Interviewer: The target is a bacterial ArsR family transcriptional regulator: MSKEEKIMTLHPQGKAGVNILKRRYDFIKDFFLKIVQEHGTITFEKLGDMAVDQLTESFDGKVLWYIVTVKLDLEVRGIIERIPKTSPHQLRMKN

The starting antibody Fv is: VH: EVQLQQSGAEVVRSGASVKLSCTASGFDIRGSALHWVKQRPEKGLEWIGWIILDDYTKYVPKFQGKATMTADTSSNTAYLQLSSLTSEDTAVYYCNAQPDPDDDDDEYWGQGTLVTVSA VL: DIVMTQSQKFMSTSVGDRVSITCKASQNIIYDLAWYQQKPGQSPKLMIYSNNTRHTGVPDRFTGSGSGTDFTLTISNMQSEDLADYFCQQRNSDRVTFGAGTKLELK

A model of the two together, with the target as the first chain:
Amino acid sequence: MSKEEKIMTLHPQGKAGVNILKRRYDFIKDFFLKIVQEHGTITFEKLGDMAVDQLTESFDGKVLWYIVTVKLDLEVRGIIERIPKTSPHQLRMKN
Amino acid sequence: EVQLQQSGAEVVRSGASVKLSCTASGFDIRGSALHWVKQRPEKGLEWIGWIILDDYTKYVPKFQGKATMTADTSSNTAYLQLSSLTSEDTAVYYCNAQPDPDDDDDEYWGQGTLVTVSA
Amino acid sequence: DIVMTQSQKFMSTSVGDRVSITCKASQNIIYDLAWYQQKPGQSPKLMIYSNNTRHTGVPDRFTGSGSGTDFTLTISNMQSEDLADYFCQQRNSDRVTFGAGTKLELK
Repeated sequence: MSKEEKIMTLHPQGKAGVNILKRRYDFIKDFFLKIVQEHGTITFEKLGDMAVDQLTESFDGKVLWYIVTVKLDLEVRGIIERIPKTSPHQLRMKN
Repeated sequence: EVQLQQSGAEVVRSGASVKLSCTASGFDIRGSALHWVKQRPEKGLEWIGWIILDDYTKYVPKFQGKATMTADTSSNTAYLQLSSLTSEDTAVYYCNAQPDPDDDDDEYWGQGTLVTVSA
Repeated sequence: DIVMTQSQKFMSTSVGDRVSITCKASQNIIYDLAWYQQKPGQSPKLMIYSNNTRHTGVPDRFTGSGSGTDFTLTISNMQSEDLADYFCQQRNSDRVTFGAGTKLELK
């Protein structure tokens, strides 16, 4: 039995991330970035709703858990950013 | 050894609030999904909601405004606060944790906390 | 919401019997259908996850089967310690839902 590749995600402020299956991480990351790029700016709540609506029947993992996990990781890696002083917070690509 | 230890039974007045605790040992609660579940004798198990990575909370609609889930990483403890208590809130409340979302065998339940709401 | 229906509230059985407990989902369950055992005064105990995988330490007389919307927990050679409530649970959406339970009783 071959061991499936994992990735250790990052969490803000040096807090612990989680070690998850890379294929699931990559799938959710691709979805996440596609949505952010298409919208320019989107609230995290709306992105989460779209993920549940579009992925629940096809994704083999826990959709919202992965969306939260990947969002935190992409923020720390500097790929997306939270727009300051927004509630609910809004996200955009970081350039 | 991994354990979830819940706070002791509570007897509280109608209209008051109560805060229940769930302390983890053997893993960091910040790195897991943590669920709260309500059980009344003839109503079965009701999922209240979950807190994910100390960043996201989701409540089922009937518990929005009733329940508040928080966590304190310094004490490795999750909390469930119930407000505006009524007799409908008399139940056993369980915490449940999944430290690794890719390992469903890795799941733990607390022993439950009985909350009794008196008139 | 995904509604989980256990149509049998009670089942009478005897030691040694083969018992099948059913659970029907209102929508397809693709990822994680679980079965729990609960005895009076105890926390729920995970028996089956991912539709048909036994939790560590669960005897092999417990078998999960089914897919889509129709799921079954089968106990072959029922033992007295298996008398309990059994609940199905789904975790494939932004909400977790449980069946109402099936209580196994001695005939």

Designer: All structures and outcomes here are computed predictions, untested by experiment.

Interviewer: Numbering runs sequentially along each chain, with H: for heavy, L: for light and no prefix for the target. The first variant changes H:Arg30 to Thr, H:Asp55 to Glu and L:Asp94 to Trp. The originals touch Lys15, Lys71 and Leu72, and Val52 and Leu64, respectively. What is the predicted effect on binding?

Designer: Improvement, so this becomes the incumbent. H:Glu55 keeps a salt bridge to Lys71 and adds one to Arg82, L:Trp94 rests on Leu64, and H:Thr30 grazes His11. Longer acidic reach and less charge beside a leucine may both help, but their shares are inseparable.

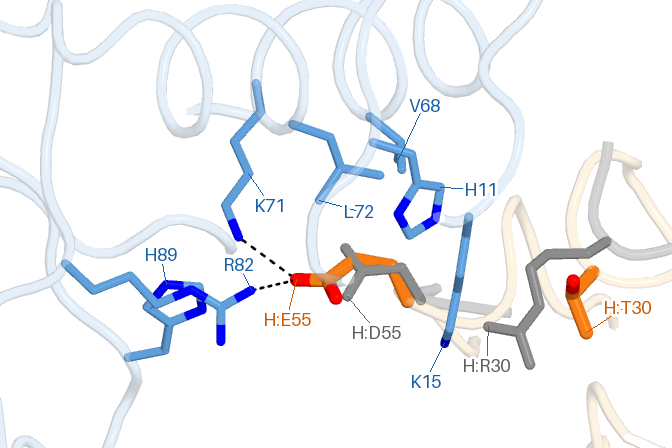
H:Asp55 to Glu and H:Arg30 to Thr near His11, Lys15, Lys71 and Arg82, with old side chains gray, new ones orange and target residues blue. Dashes in these pictures mark polar contacts in a single prediction; a bond that most other predictions lack is treated as absent in the text.

Interviewer: Take H:Tyr56 to Leu, at Val68, with H:Pro101 to Met, at Ile20, Trp65 and Tyr66. Gain or loss?

Designer: A predicted loss. H:Leu56 touches Leu64 and Val68, but H:Met101 trades Ile20 and Tyr66 for Lys62, and H:Leu53 loses its backbone hydrogen bond to His11. Either change could be unsettling the loops.

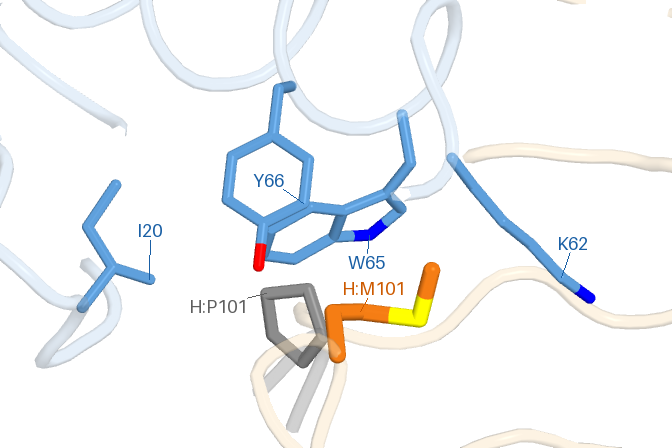
H:Pro101 to Met with Ile20, Lys62, Trp65 and Tyr66.

Interviewer: H:Asp102 hydrogen-bonds to Tyr66 and the Leu21 backbone, pairs with Arg24 and touches Ile20. Does H:Asp102 to Thr hold the target more firmly than the incumbent?

Designer: No, less firmly in the prediction. Threonine retains only packing against Tyr66, probably because a neutral hydroxyl cannot replace the carboxylate's polar network.

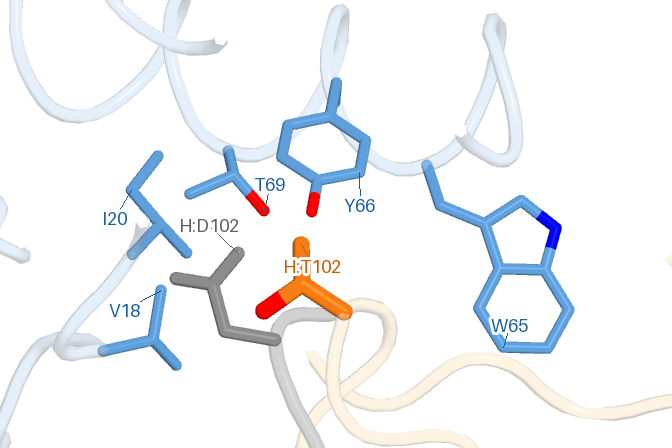
H:Asp102 to Thr with Ile20, Trp65 and Tyr66.

Interviewer: L:Asn92 only brushes Thr56. Would L:Asn92 to Tyr hurt?

Designer: No, it is expected to help, and it carries forward. The ring lies against Val52 and Thr56, plausibly covering helix surface that asparagine left exposed. Meanwhile H:Glu55 swaps Lys71 for Lys15.

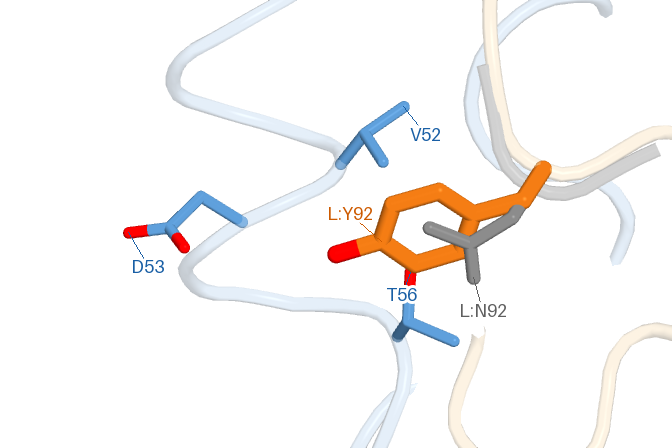
L:Asn92 to Tyr with Val52, Asp53 and Thr56.

Interviewer: Consider H:Asp100 to Glu and H:Asp103 to Leu, where neither original has a steady contact. Your forecast?

Designer: Improvement, and both stay. The contacts don't explain it: H:Glu100 remains unengaged, H:Leu103 grazes Lys6, and H:Asp104 loses its bridge to Lys62. Perhaps this very acidic loop benefits from shedding a charge.

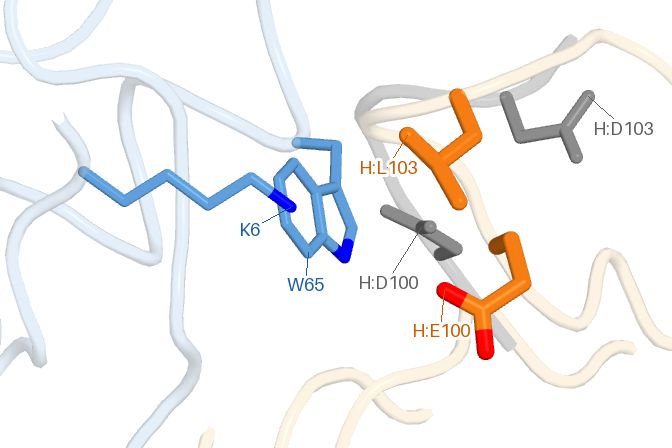
H:Asp100 to Glu and H:Asp103 to Leu with Lys6 and Trp65.

Interviewer: L:Ile30 sits against Thr56 and Glu57. Is L:Ile30 to Gly a gain or a loss?

Designer: A computed loss. Glycine touches nothing steadily, and H:Asp102 also loses polar contacts. A side chain here probably helps seat the antibody against the helix.

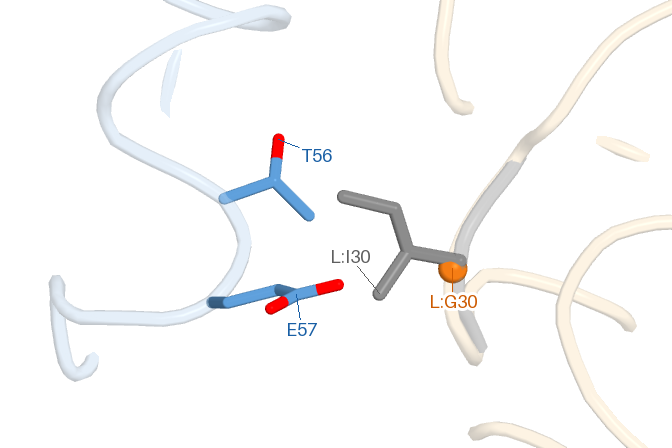
L:Ile30 to Gly with Thr56 and Glu57.

Interviewer: Now combine H:Asp102 to Thr, at Arg24 and Tyr66, with L:Trp94 to Asp. In the incumbent, that tryptophan nestles among Phe44, Glu45, Gly48, Leu64, Ile67 and Val68. Is the grip firmer?

Designer: No, it is predicted to be far weaker, and the antibody shifts. H:Thr102 touches only Arg24, and L:Asp94 only Leu64. The threonine alone cost less in an earlier background, suggesting that vacating this largely hydrophobic pocket adds to the damage.

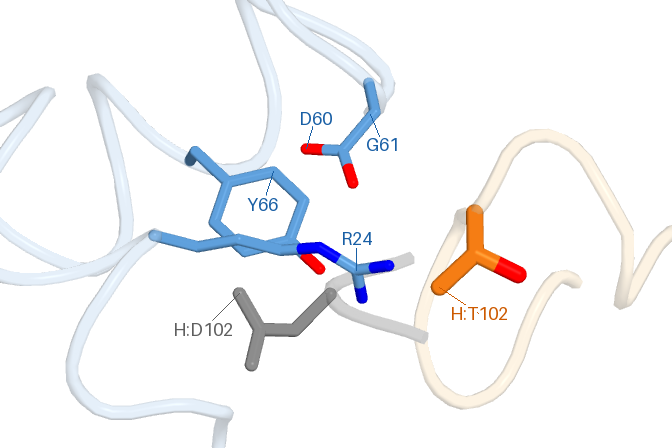
H:Asp102 to Thr with Arg24 and Tyr66.

Interviewer: H:Gly31 skims Val18 and Trp65, while H:Pro101 now leans on Lys62 and Trp65. Would H:Gly31 to Glu with H:Pro101 to Ala hurt?

Designer: Likely no real effect on modelled binding, so the incumbent stays. H:Glu31 remains peripheral. The backbones of H:Ala101 and H:Glu100 bond to Tyr66, perhaps offsetting H:Asp102's lost bridge to Arg24.

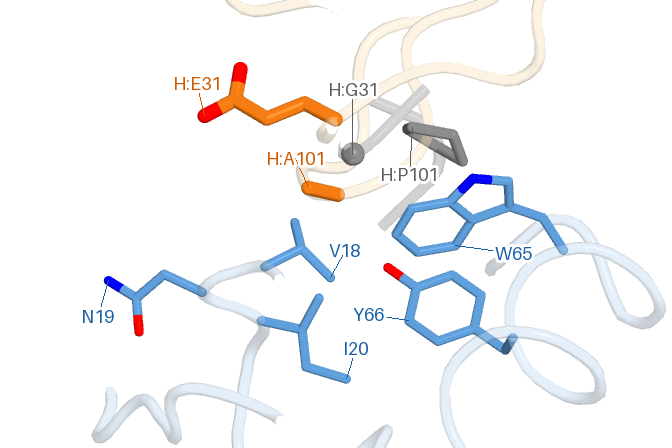
H:Pro101 to Ala and H:Gly31 to Glu with Val18, Trp65 and Tyr66.

Interviewer: Pair H:Pro101 to Ala, at Lys62 and Trp65, with L:Ile30 to Arg, at Thr56 and Glu57. The consequence?

Designer: None, by prediction. Arginine preserves the packing that glycine lost and adds a salt bridge to Asp53. H:Ala101 still touches Trp65, but H:Asp102 again loses its Arg24 bridge, so the effects may cancel.

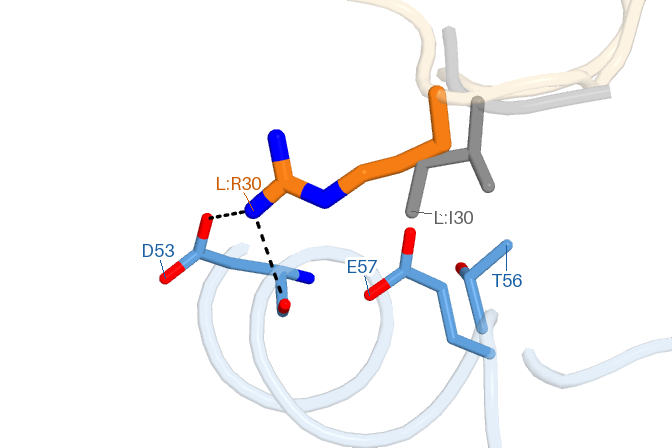
L:Ile30 to Arg with Asp53, Thr56 and Glu57.

Interviewer: H:Leu53 packs against Thr69 and Leu72, its backbone bonded to His11, and L:Arg91 has no steady partner. Are H:Leu53 to Met, L:Arg91 to Asp and H:Pro101 to Ala together a gain or a loss?

Designer: Neither one, as computed. H:Met53 keeps His11 and Leu72 while reaching Val18 and Val68, H:Ala101 touches Trp65 and Tyr66, and L:Asp91 pairs with Lys62. That lysine already has H:Asp105 as a partner in the incumbent, so another may add little.

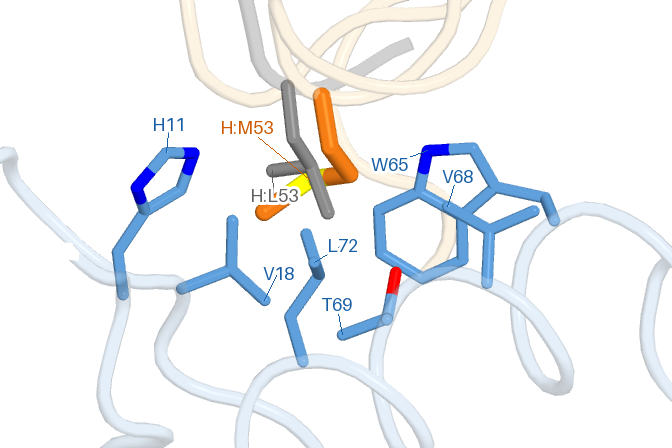
H:Leu53 to Met with His11, Val18, Val68 and Leu72.

Interviewer: Does combining H:Leu53 to Met, H:Pro101 to Ala and L:Ile30 to Arg, at those same sites, tighten the hold?

Designer: No, it is predicted to be about as firm. H:Met53 now contacts only His11, H:Ala101 bonds to Tyr66, and L:Arg30 pairs with Asp53, while H:Asp102 loses contacts. It looks like another even trade.

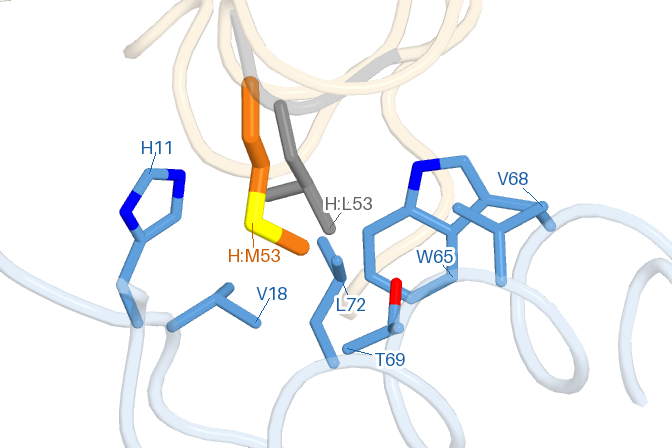
H:Leu53 to Met with His11, Thr69 and Leu72.

Interviewer: Would H:Gly31 to Arg, beside Val18 and Trp65, with H:Ile52 to Arg, on Val68, hurt?

Designer: Yes, it's predicted to hurt badly. H:Arg31 hydrogen-bonds to Gly17 and H:Arg52 to Trp65 and Thr69, but H:Tyr56 and H:Lys58 lose contacts with Glu45. Bulky charges near this hydrophobic surface may displace their neighbors.

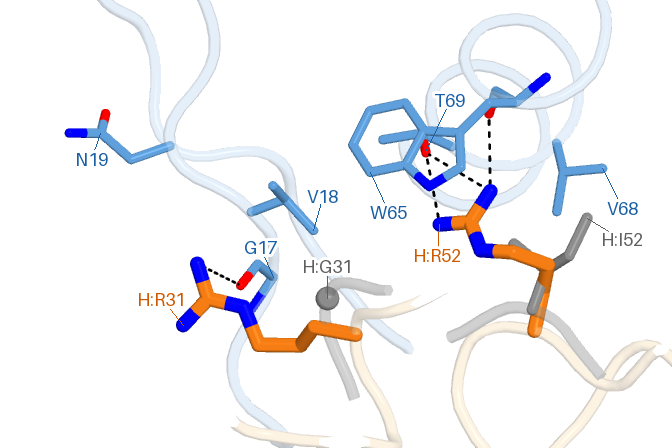
H:Ile52 to Arg and H:Gly31 to Arg with Gly17, Val18, Trp65, Val68 and Thr69.

Interviewer: Take H:Leu53 to Asn, at His11, Thr69 and Leu72; L:Tyr92 to Phe, at Val52 and Thr56; and L:Trp94 to Asn, in its pocket. A verdict on the prediction?

Designer: Decline, and a steep one. The pose moves, H:Asn53 keeps only Leu72, L:Phe92 keeps only Thr56, and L:Asn94 turns to Asp49 and Val52. The emptied pocket is a plausible cause, though not an isolated one.

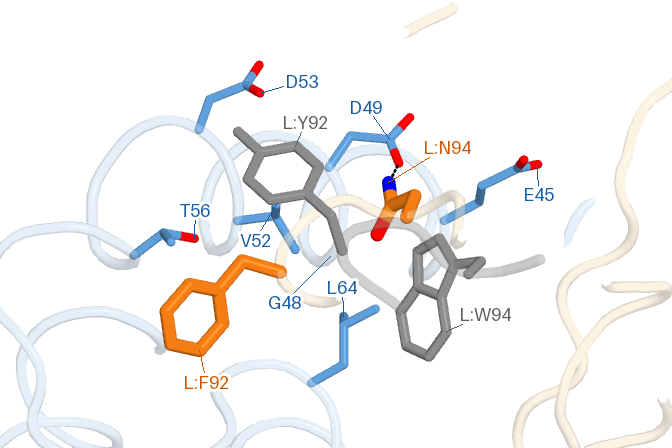
L:Trp94 to Asn and L:Tyr92 to Phe with Asp49, Val52, Thr56 and Leu64.

Interviewer: H:Glu55 now touches Pro12 and Leu72, and H:Lys58 pairs with Glu45. Gain or loss for H:Glu55 to Ala and H:Lys58 to Ser, plus H:Leu53 to Gln beside Thr69?

Designer: Neither one is predicted. H:Gln53 keeps the His11 bond and adds one to Thr69, H:Ala55 still meets Leu72, and H:Ser58 scarcely reaches Glu45. The lost charges seem dispensable here, or glutamine compensates.

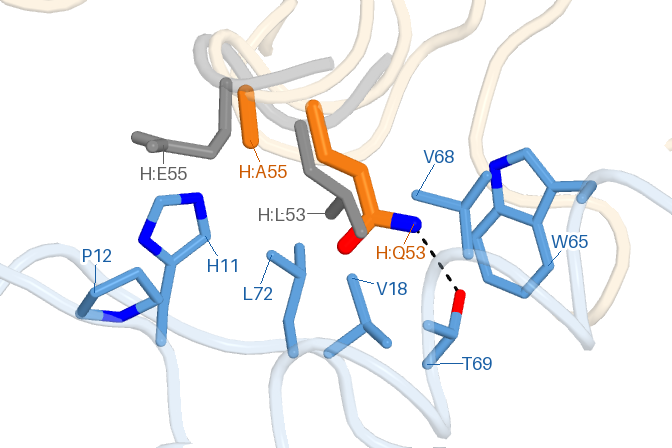
H:Leu53 to Gln and H:Glu55 to Ala with His11, Pro12, Thr69 and Leu72.

Interviewer: H:Asp54 pairs with Lys15, H:Tyr56 touches Phe44 and Val68 and hydrogen-bonds to Glu45, and H:Leu103 grazes Lys6. Do H:Asp54 to Tyr, H:Tyr56 to Ile and H:Leu103 to Lys bind more firmly?

Designer: No, far less firmly in the model. H:Tyr54 only skims Lys15, H:Ile56 retains just Val68, and H:Lys103 finds no partner. Losing both a salt bridge and the tyrosine's ring and hydroxyl probably matters.

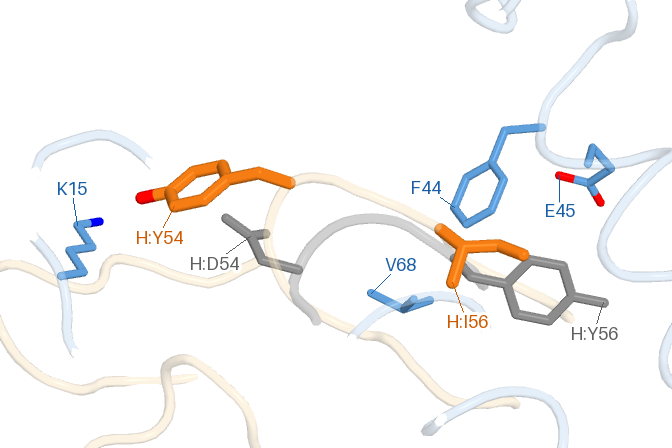
H:Tyr56 to Ile and H:Asp54 to Tyr with Lys15, Phe44, Glu45 and Val68.

Interviewer: Would H:Ile52 to Lys, H:Asp54 to Thr and H:Tyr56 to Gln hurt? The originals hold Val68, Lys15, Phe44 and Glu45 between them.

Designer: Yes, severely, by prediction. No reliable binding arrangement emerges, so new contacts can't be described. Presumably this loop cannot spare its hydrophobic packing and its acid together.

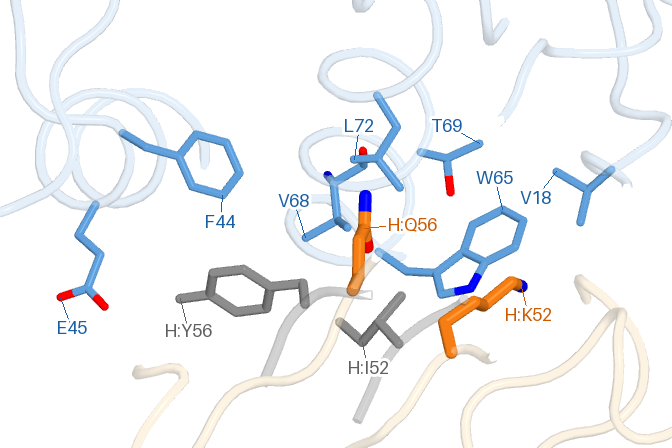
H:Ile52 to Lys and H:Tyr56 to Gln, overlaid on the incumbent's pose, with Phe44, Glu45 and Val68.

Interviewer: Consider H:Gly31 to Phe, beside Val18 and Trp65, with L:Trp94 to Glu, in the pocket by Phe44 and Leu64. In a word?

Designer: Decline, predicted to be large. H:Phe31 reaches His11, Gly17, Val18 and Thr69, but L:Glu94 touches only Val52, and the pose shifts. Like aspartate and asparagine, glutamate seems a poor substitute for the broad ring, though each came with other changes.

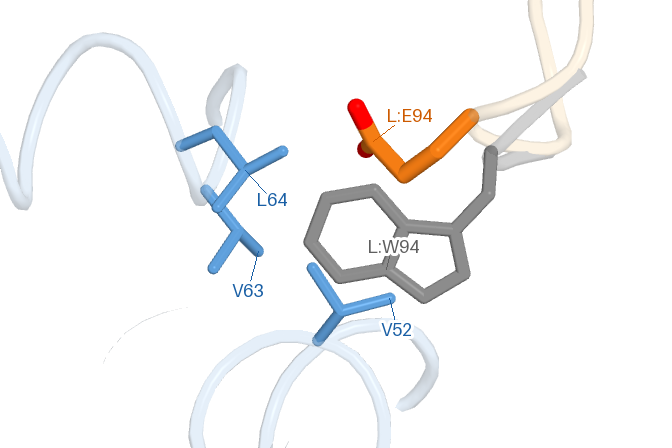
L:Trp94 to Glu with Val52, Val63 and Leu64.

Interviewer: Which design comes out best?

Designer: The incumbent carrying H:Thr30, H:Glu55, H:Glu100, H:Leu103, L:Tyr92 and L:Trp94. It is predicted to bind far better than the start, with a confidently modelled interface: VH: EVQLQQSGAEVVRSGASVKLSCTASGFDITGSALHWVKQRPEKGLEWIGWIILDEYTKYVPKFQGKATMTADTSSNTAYLQLSSLTSEDTAVYYCNAQPEPDLDDDEYWGQGTLVTVSA VL: DIVMTQSQKFMSTSVGDRVSITCKASQNIIYDLAWYQQKPGQSPKLMIYSNNTRHTGVPDRFTGSGSGTDFTLTISNMQSEDLADYFCQQRYSWRVTFGAGTKLELK

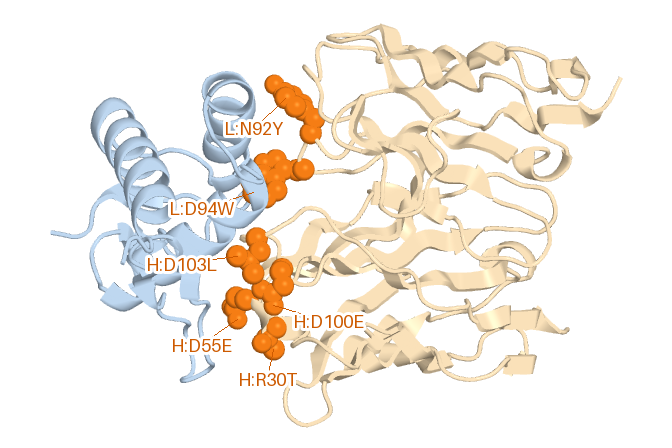
The whole final complex, with the target pale blue, the binder pale orange and changed side chains as orange spheres.

Interviewer: What does this target want from a binder?

Designer: The predictions favor hydrophobic coverage of its helices, edged with polar partners. That means tryptophan at L:94 between Phe44 and Leu64, tyrosine at L:92 over Val52, and a substantial side chain at L:30. On the heavy chain they favor aspartate at H:102 near Arg24 and Tyr66 and, on evidence from combined changes, isoleucine at H:52, aspartate at H:54 facing Lys15, and tyrosine at H:56 reaching Glu45.

There appears to be latitude at H:55 and H:58, for methionine or glutamine at H:53, and for alanine at H:101. The predictions argue against polar replacements at L:94, positive charges at H:52 and glycine at L:30, and against counting on an extra salt bridge that arrives as established contacts slip away.